User: My target is a Leptospira interrogans permease of the RND transporter family (HAE1/HME), possibly just one domain of it.

Target sequence: MKDVPIDAVPDITNTQVIVIAKTGSLDPEQVEKVVTFPLETELMGMPNLIDVRSVSKFGLSNISLIFKEGTDIYQARSMVLERISSAQEKLPKGISPTIVPNTTGLGEIFFIP

Starting nanobody: QVQLQESGGGLVQAGGSLRLSCAASRSILSIYRVNWYRQPPGMQRELVATITRYDYPIYADSVKGRFTISRDRARNTVYLQMNSLKPEDTGVYYCNARGDPDYPGEPDEYWGQGTQVTVSS

Folding the sequences together gives this model.
């Protein structure tokens, strides 16, 4: 089907899970080194995962995990929680990654500019 | 602007090795990350390996221990050394560079045209 002009996708989209970690006053290099990198290393091996997109900013790590179409969102979230738990002891004290509430895809939530 | 050119693909027997190159047309100091994706026949494109702008390598489990991503900053080139290749590694390999979101005037990402890797049984 043709794409719409505003980068919208059809009603059927890839399953996405987003992980966020607030890191205090760490600069982007520190965030990447001690938070984002350990998290991505644990997360990137999950079954049905097709893309990982992350940003390390001052005080924040944001990791978007894109799974194959048809992946059960609750199964995906369960796997992500398990991997976050495995990564926890490698992270600095006081940093606890969290999963952002469920999304159904770009067409339902991210059409708004 | 930045143009990416992949090279190094080809036909190889299972167990063999290939080294893919992704050459950038200019300095990549503003590039946040460089990624290798692959698209197997009839399947969705999938992320294979990433090298961060601080040179931390990250791999999908399916290639960990077999593939190595590295960067030569003097040549503006990122490499993917692929060892112990399997038929499952067959696909078109794409280089992708993502720019720093705070760097004005640069697109969010750049894609190469892809290079075919075929691993025969």
């Amino acid at each position: 089907m043709k794409d719409v002009p505003i980068d919208a996708v059809p009603d059927i989209t890839n399953t996405q899970v987003i992980v966020i970690a607030k890191t205090g006053s760490l600069d982007p290099e520190q965030v990447e080194k001690v938070v984002t990198f350990p998290l991505e290393t644990e997360l990137m091996g999950m079954p049905n995962l097709i893309d990982v997109r992350s940003v390390s900013k001052f005080g924040l790590s944001n990791i978007s995990l894109i799974f194959k179409e048809g992946t059960d969102i609750y199964q995906a979230r369960s796997m992500v929680l398990e991997r976050i738990s495995s990564a926890q002891e490698k992270l600095p004290k006081g940093i606890s990654p969290t999963i952002v509430p469920n999304t159904t895809g770009l067409g339902e939530i991210f059409f708004i500019p | 602007q930045v143009q990416l050119q992949e090279s190094g693909g080809g036909l190889v027997q299972a167990g063999g090795s290939l080294r893919l190159s992704c050459a950038a047309s200019r300095s990549i100091l503003s590039i946040y990350r460089v990624n290798w994706y692959r698209q197997p026949p009839g399947m969705q494109r999938e992320l294979v390996a990433t090298i961060t702008r601080y040179d931390y390598p990250i791999y999908a489990d399916s290639v960990k221990g077999r593939f190595t991503i590295s960067r030569d900053r003097a040549r503006n080139t990122v490499y993917l050394q692929m060892n112990s290749l399997k038929p499952e590694d067959t696909g078109v390999y794409y280089c992708n560079a993502r720019g720093d979101p705070d760097y004005p005037g640069e697109p969010d990402e750049y894609w190469g045209q892809g290079t075919q890797v075929t691993v025969s049984s």

Where is the site?

Model: It spans a helical face of the target, including E29, E32, K33, F37, E40, T41 and M44, and strand residues I50 to K57. All structures and binding effects here come from computation, not laboratory measurement. Numbering is sequential along each chain, not an antibody scheme. Substitutions are always in the binder, and each mutant is compared with the baseline, the best design so far.

User: Binder I58, in CDR2, rests on target F37, E40 and M44. What does I58L do?

Model: The modelled interaction gets stronger, and this becomes the baseline. Leucine touches target F37, E40 and T41. It branches farther from the backbone than isoleucine, which may suit this patch.

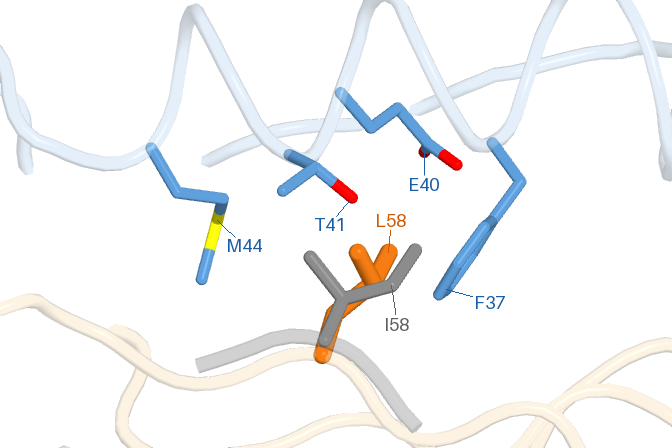
I58L beside target F37, E40, T41 and M44, with the old side chain gray, the new one orange and target residues blue. Only one of the repeated predictions is pictured each time, with dashes for its possible hydrogen bonds; a bond that most other predictions lack is treated as absent in the text.

User: What about L58R, replacing that leucine against target F37, E40 and T41?

Model: It ranks far worse. Arginine forms salt bridges with target E32 and E40 and touches F37 and M44, but the pose shifts. The charge pairs probably cannot repay the loss of a compact hydrophobic fit.

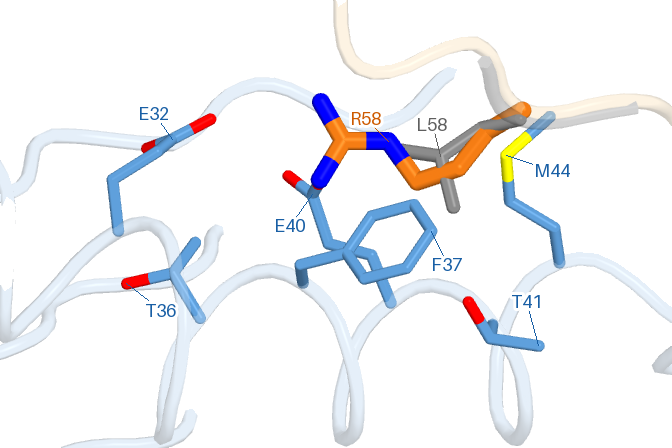
L58R with target E32, F37, E40 and M44.

User: Binder T52 hydrogen-bonds to target E32. Suppose T52E accompanies L58I at the F37 patch?

Model: The pair underperforms in silico. The pose moves, and binder E52 lies against target F37 and near E40, while I58 loses F37. Repulsion between the glutamates may contribute, but the two effects aren't separated.

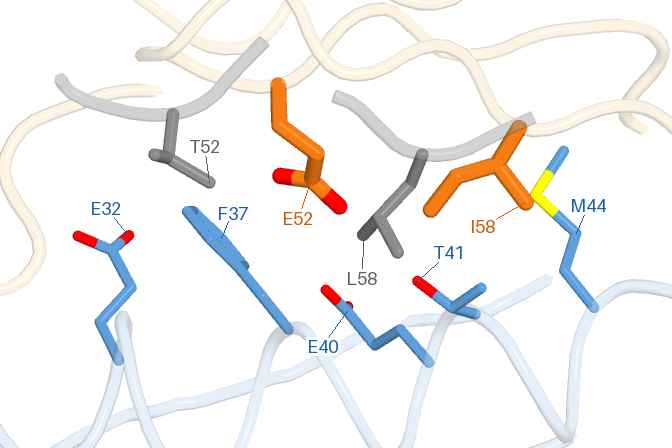
T52E and L58I with target E32, F37, E40, T41 and M44.

User: Binder Y56, also in CDR2, leans on target K33 and F37. How does Y56R fare?

Model: It is predicted to be beneficial and joins L58 in the baseline. Arginine keeps both contacts and forms a salt bridge with target E32, which binder R33 gives up. A long, flexible side chain may suit this partly acidic, partly hydrophobic spot.

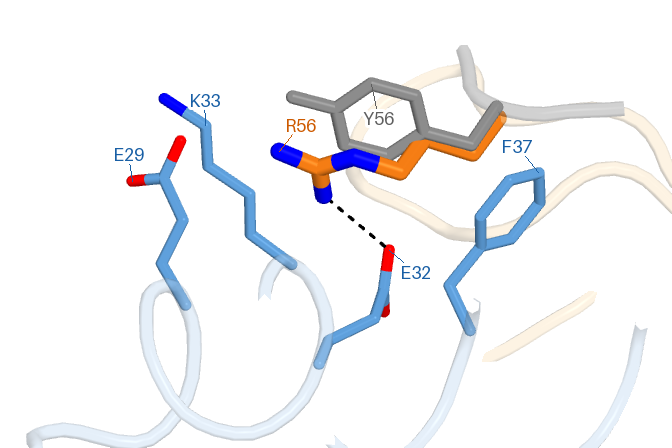
Y56R with target E29, E32, K33 and F37.

User: Binder L58 now covers target F37, E40, T41 and M44. And L58F?

Model: The modelled interaction gets much weaker. Phenylalanine touches the same residues, but binder T52 and R56 lose their bonds to target E32, which pairs with binder R33 and R53 instead. The ring's bulk may displace CDR2.

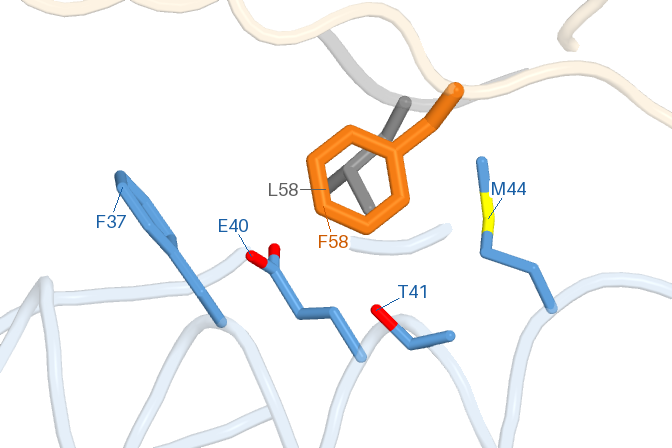
L58F with target F37, E40, T41 and M44.

User: Take L58Y at that patch, plus E109F in CDR3, where the glutamate only grazes target R53.

Model: This mutant ranks far worse. No reliable pose emerges, so there are no contacts to interpret and neither substitution can be singled out.

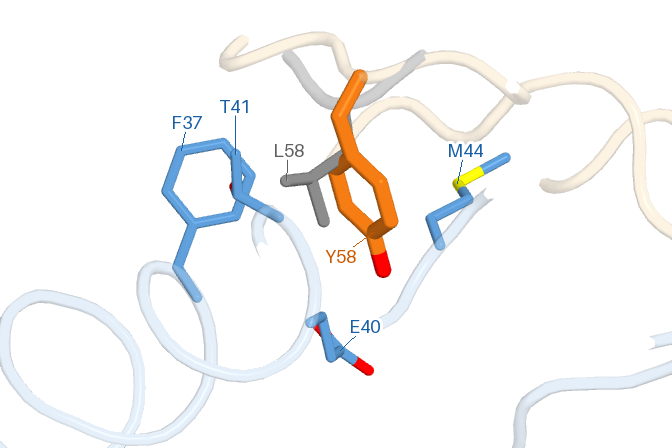
L58Y with target F37, E40, T41 and M44.

User: Binder Y54, in CDR2, lies against target E29 and E32. What if Y54I is combined with L58I?

Model: Together they are predicted to be strongly deleterious. Binder I54 touches target K33 instead, I58 misses T41, and binder T52 and R56 let go of target E32. Either substitution could be responsible.

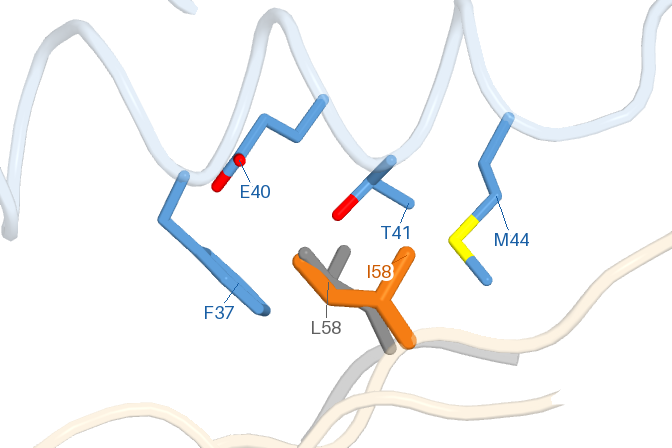
L58I with target F37, E40, T41 and M44.

User: Binder Y59 only brushes target M44. Does Y59P matter?

Model: It is predicted to be neutral, so the baseline stays. Proline is just as distant, suggesting that this side chain contributes little directly.

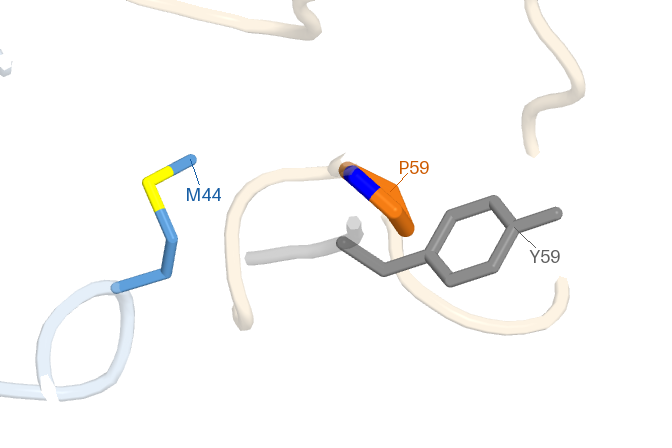
Y59P with target M44.

User: What about Y54M alone, replacing the ring against target E29 and E32?

Model: It underperforms badly in silico. Methionine scarcely reaches target E29 and K33, and binder T52 loses its hydrogen bond to target E32. A flat, polar ring probably sits better here than a flexible, nonpolar chain.

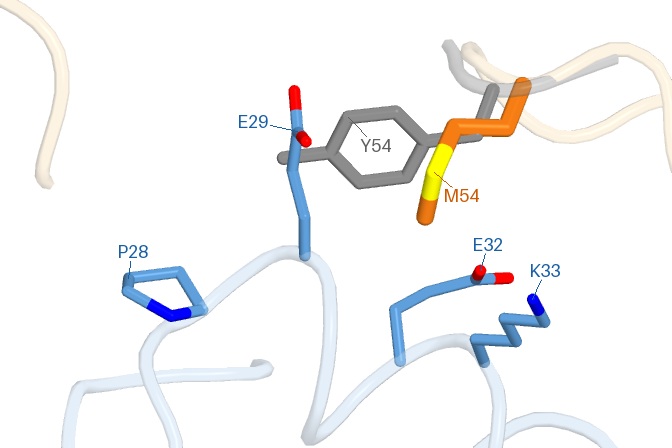
Y54M with target P28, E29, E32 and K33.

User: In CDR1, binder R33 forms a salt bridge with target E40 and a hydrogen bond to S54. What happens with R33I?

Model: The modelled interaction weakens sharply. Isoleucine makes no lasting contact, presumably lacking the reach and charge to link the target's helix and strand.

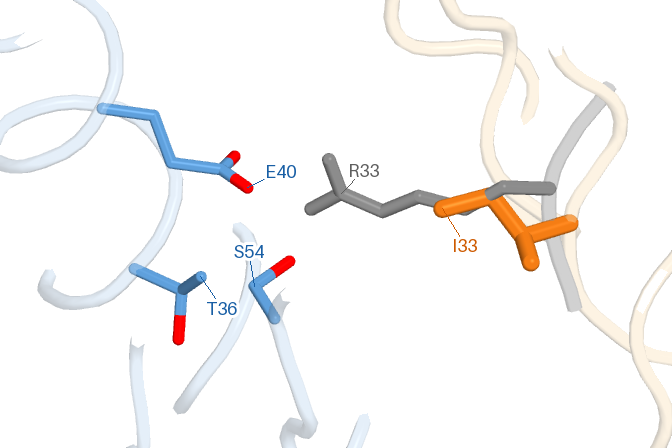
R33I with target T36, E40 and S54.

User: How does L58T do on target F37, E40, T41 and M44?

Model: It ranks far worse. Threonine keeps only target E40 and M44, and is probably too short and polar for the patch.

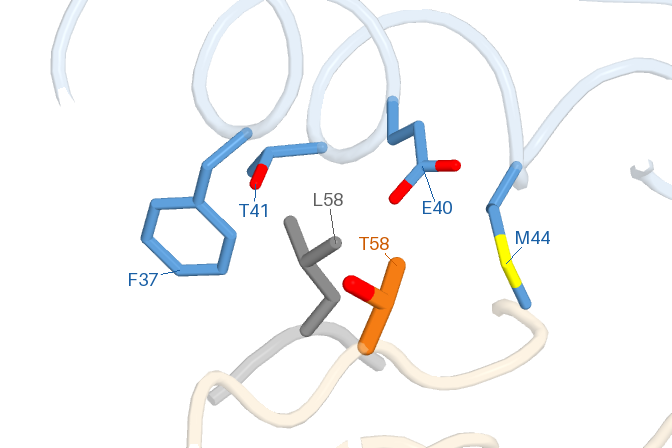
L58T with target F37, E40, T41 and M44.

User: And L58V, on the same residues?

Model: Valine underperforms in silico. It holds target F37, E40 and M44 but misses T41, so it likely has suitable chemistry with too little reach.

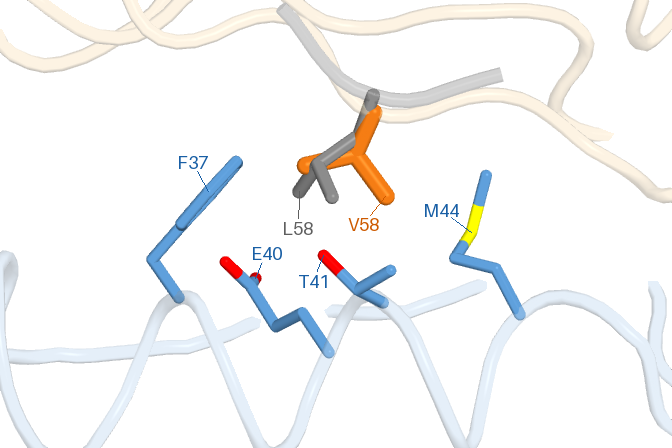
L58V with target F37, E40, T41 and M44.

User: Consider Y54H with Y59K, replacing the tyrosines on target E29 and E32 and near M44.

Model: The pair outperforms the baseline in silico, and both are carried forward. Binder H54 touches target E29 and K33, while K59 still only skims M44. Binder Y32 gains target E32 and S54, as binder T52 loses the former and R33 the latter. A smaller polar ring may allow this rearrangement, but neither substitution can take the credit alone.

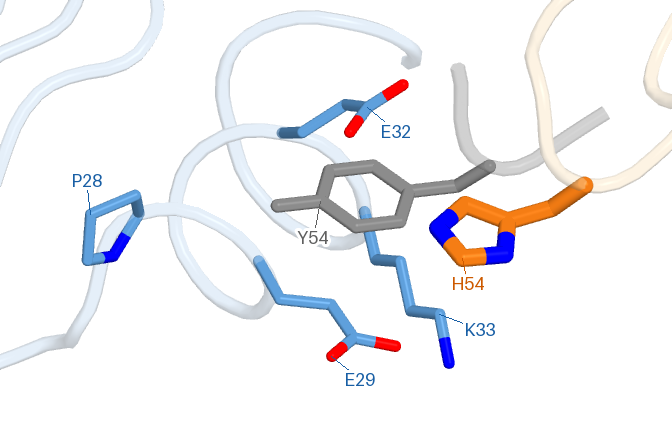
Y54H with target P28, E29, E32 and K33.

User: Binder Y32, in CDR1, now rests on target E32, S54 and S56, hydrogen-bonding to both serines. What does Y32H do?

Model: It is predicted to be deleterious. Histidine finds no stable contact, and binder R53 loses its salt bridge to target E32. Tyrosine's length and hydroxyl are probably what reach the strand.

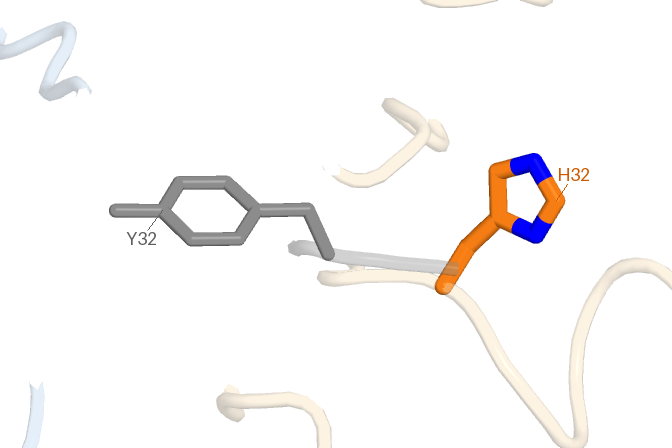
Y32H, with the old binder laid onto the new pose.

User: What if R53M replaces that CDR2 arginine paired with target E32?

Model: The modelled interaction gets weaker. Methionine has no steady partner, and binder Y32 no longer nestles against the target serines. The positive charge likely helps anchor the loop.

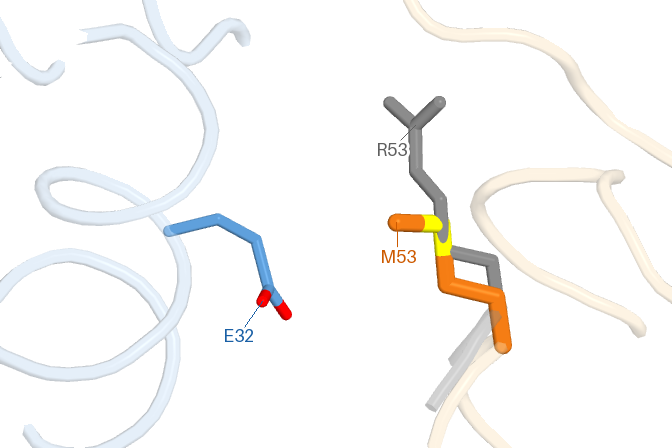
R53M with target E32.

User: In this baseline, binder R56 touches only target F37. How about R56L?

Model: It ranks about the same, and arginine stays. Leucine also rests on target F37, so nonpolar contact seems sufficient here. The earlier gain from arginine may not depend on its charge.

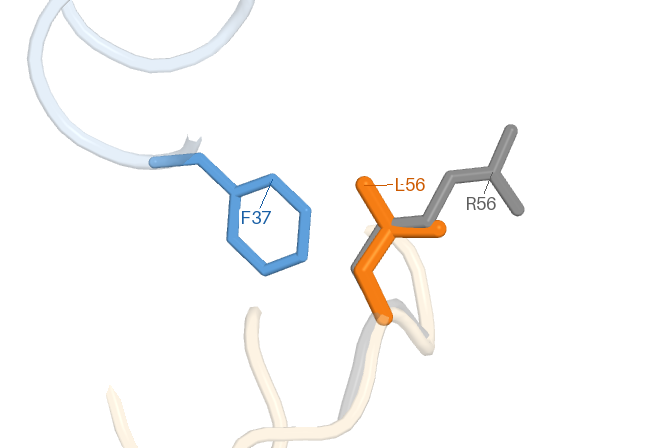
R56L with target F37.

User: Binder P57 is barely within reach of target F37. What about P57I with L58T at the neighbouring patch?

Model: They underperform by a wide margin in silico. Binder I57 remains marginal, T58 misses target E40, and binder Y32 loses contacts with the serines. L58T alone was very costly on an earlier baseline, so it may explain much of this.

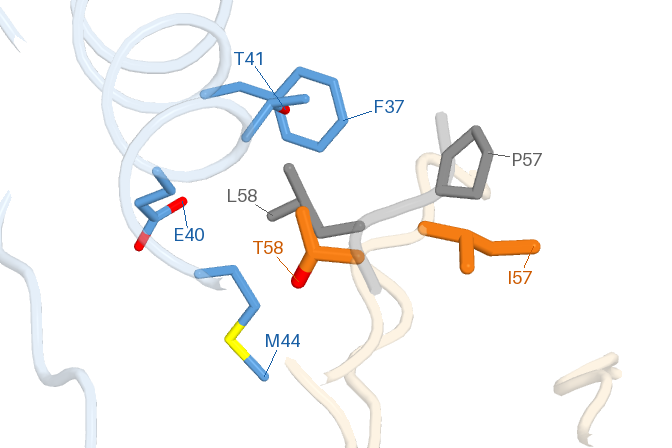
P57I and L58T with target F37, E40, T41 and M44.

User: Binder K59 grazes target M44, and R98 in CDR3 lies against target R53 despite their like charges. What do K59R and R98S do together?

Model: The mutant ranks far worse. Binder R59 stays peripheral, S98 makes no consistent contact, and binder Y32 loses target E32 and S54. The packing of R98 may outweigh its repulsion, though the pair leaves that unresolved.

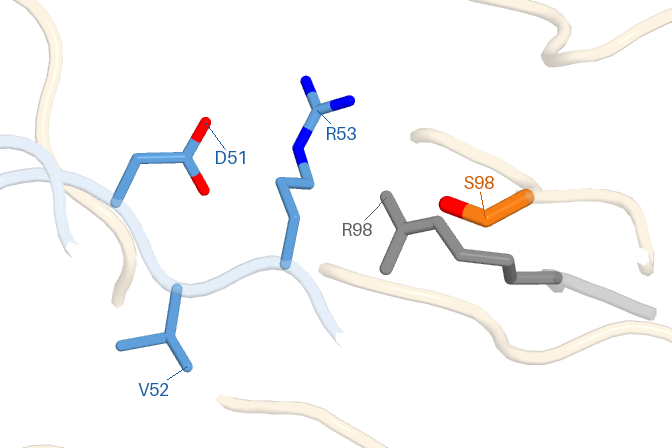
R98S with target D51, V52 and R53.

User: And L58I alone, with leucine covering target F37, E40, T41 and M44?

Model: The modelled interaction gets weaker. Isoleucine keeps all but target T41. The two side chains are isomers, which points to shape as the difference.

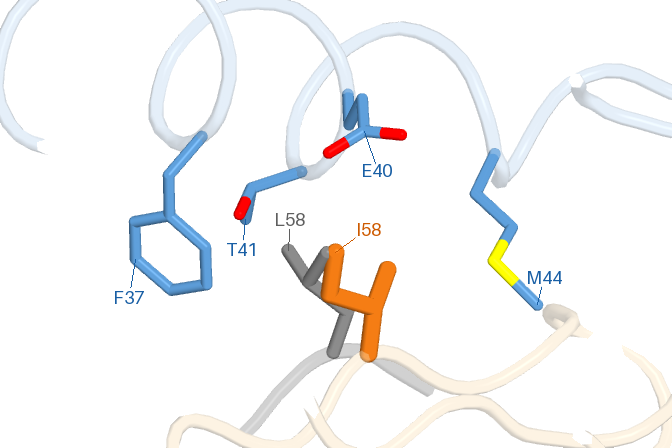
L58I with target F37, E40, T41 and M44.

User: Which design comes out best overall?

Model: The one carrying Y54H, Y56R, L58 in place of isoleucine, and Y59K. It ranks far better than the start, with a confidently predicted interface.

Final sequence: QVQLQESGGGLVQAGGSLRLSCAASRSILSIYRVNWYRQPPGMQRELVATITRHDRPLKADSVKGRFTISRDRARNTVYLQMNSLKPEDTGVYYCNARGDPDYPGEPDEYWGQGTQVTVSS

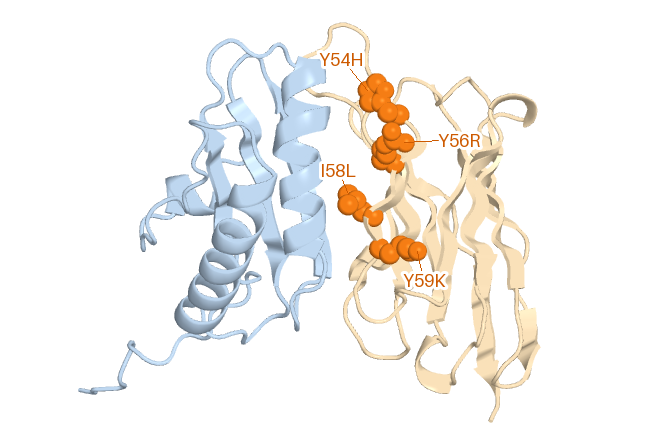
The whole final complex, with the target pale blue, the binder pale orange and side chains that differ from the start as orange spheres.

User: What does this target want from a binder?

Model: The predictions favor leucine at binder position 58, over target F37, E40, T41 and M44. Alternatives that are smaller, branched next to the backbone, aromatic or charged all rank worse.

Around the target's acidic E32 and E40, they favor arginines at binder 33 and 53, and tyrosine at binder 32 to reach target S54 and S56. Binder 54 appears to prefer a polar ring, while 56 accepts arginine or leucine against target F37 and 59 seems permissive. The framework also contributes, with binder Y37 and L47 against the target strand at I50 to V52, though neither is varied here.

The predictions argue against shortening binder Y32 or making R33 or R53 nonpolar. More tentatively, since the evidence comes from paired substitutions, they disfavor an acid at binder 52, near target E40, and trimming binder R98 where it meets target R53.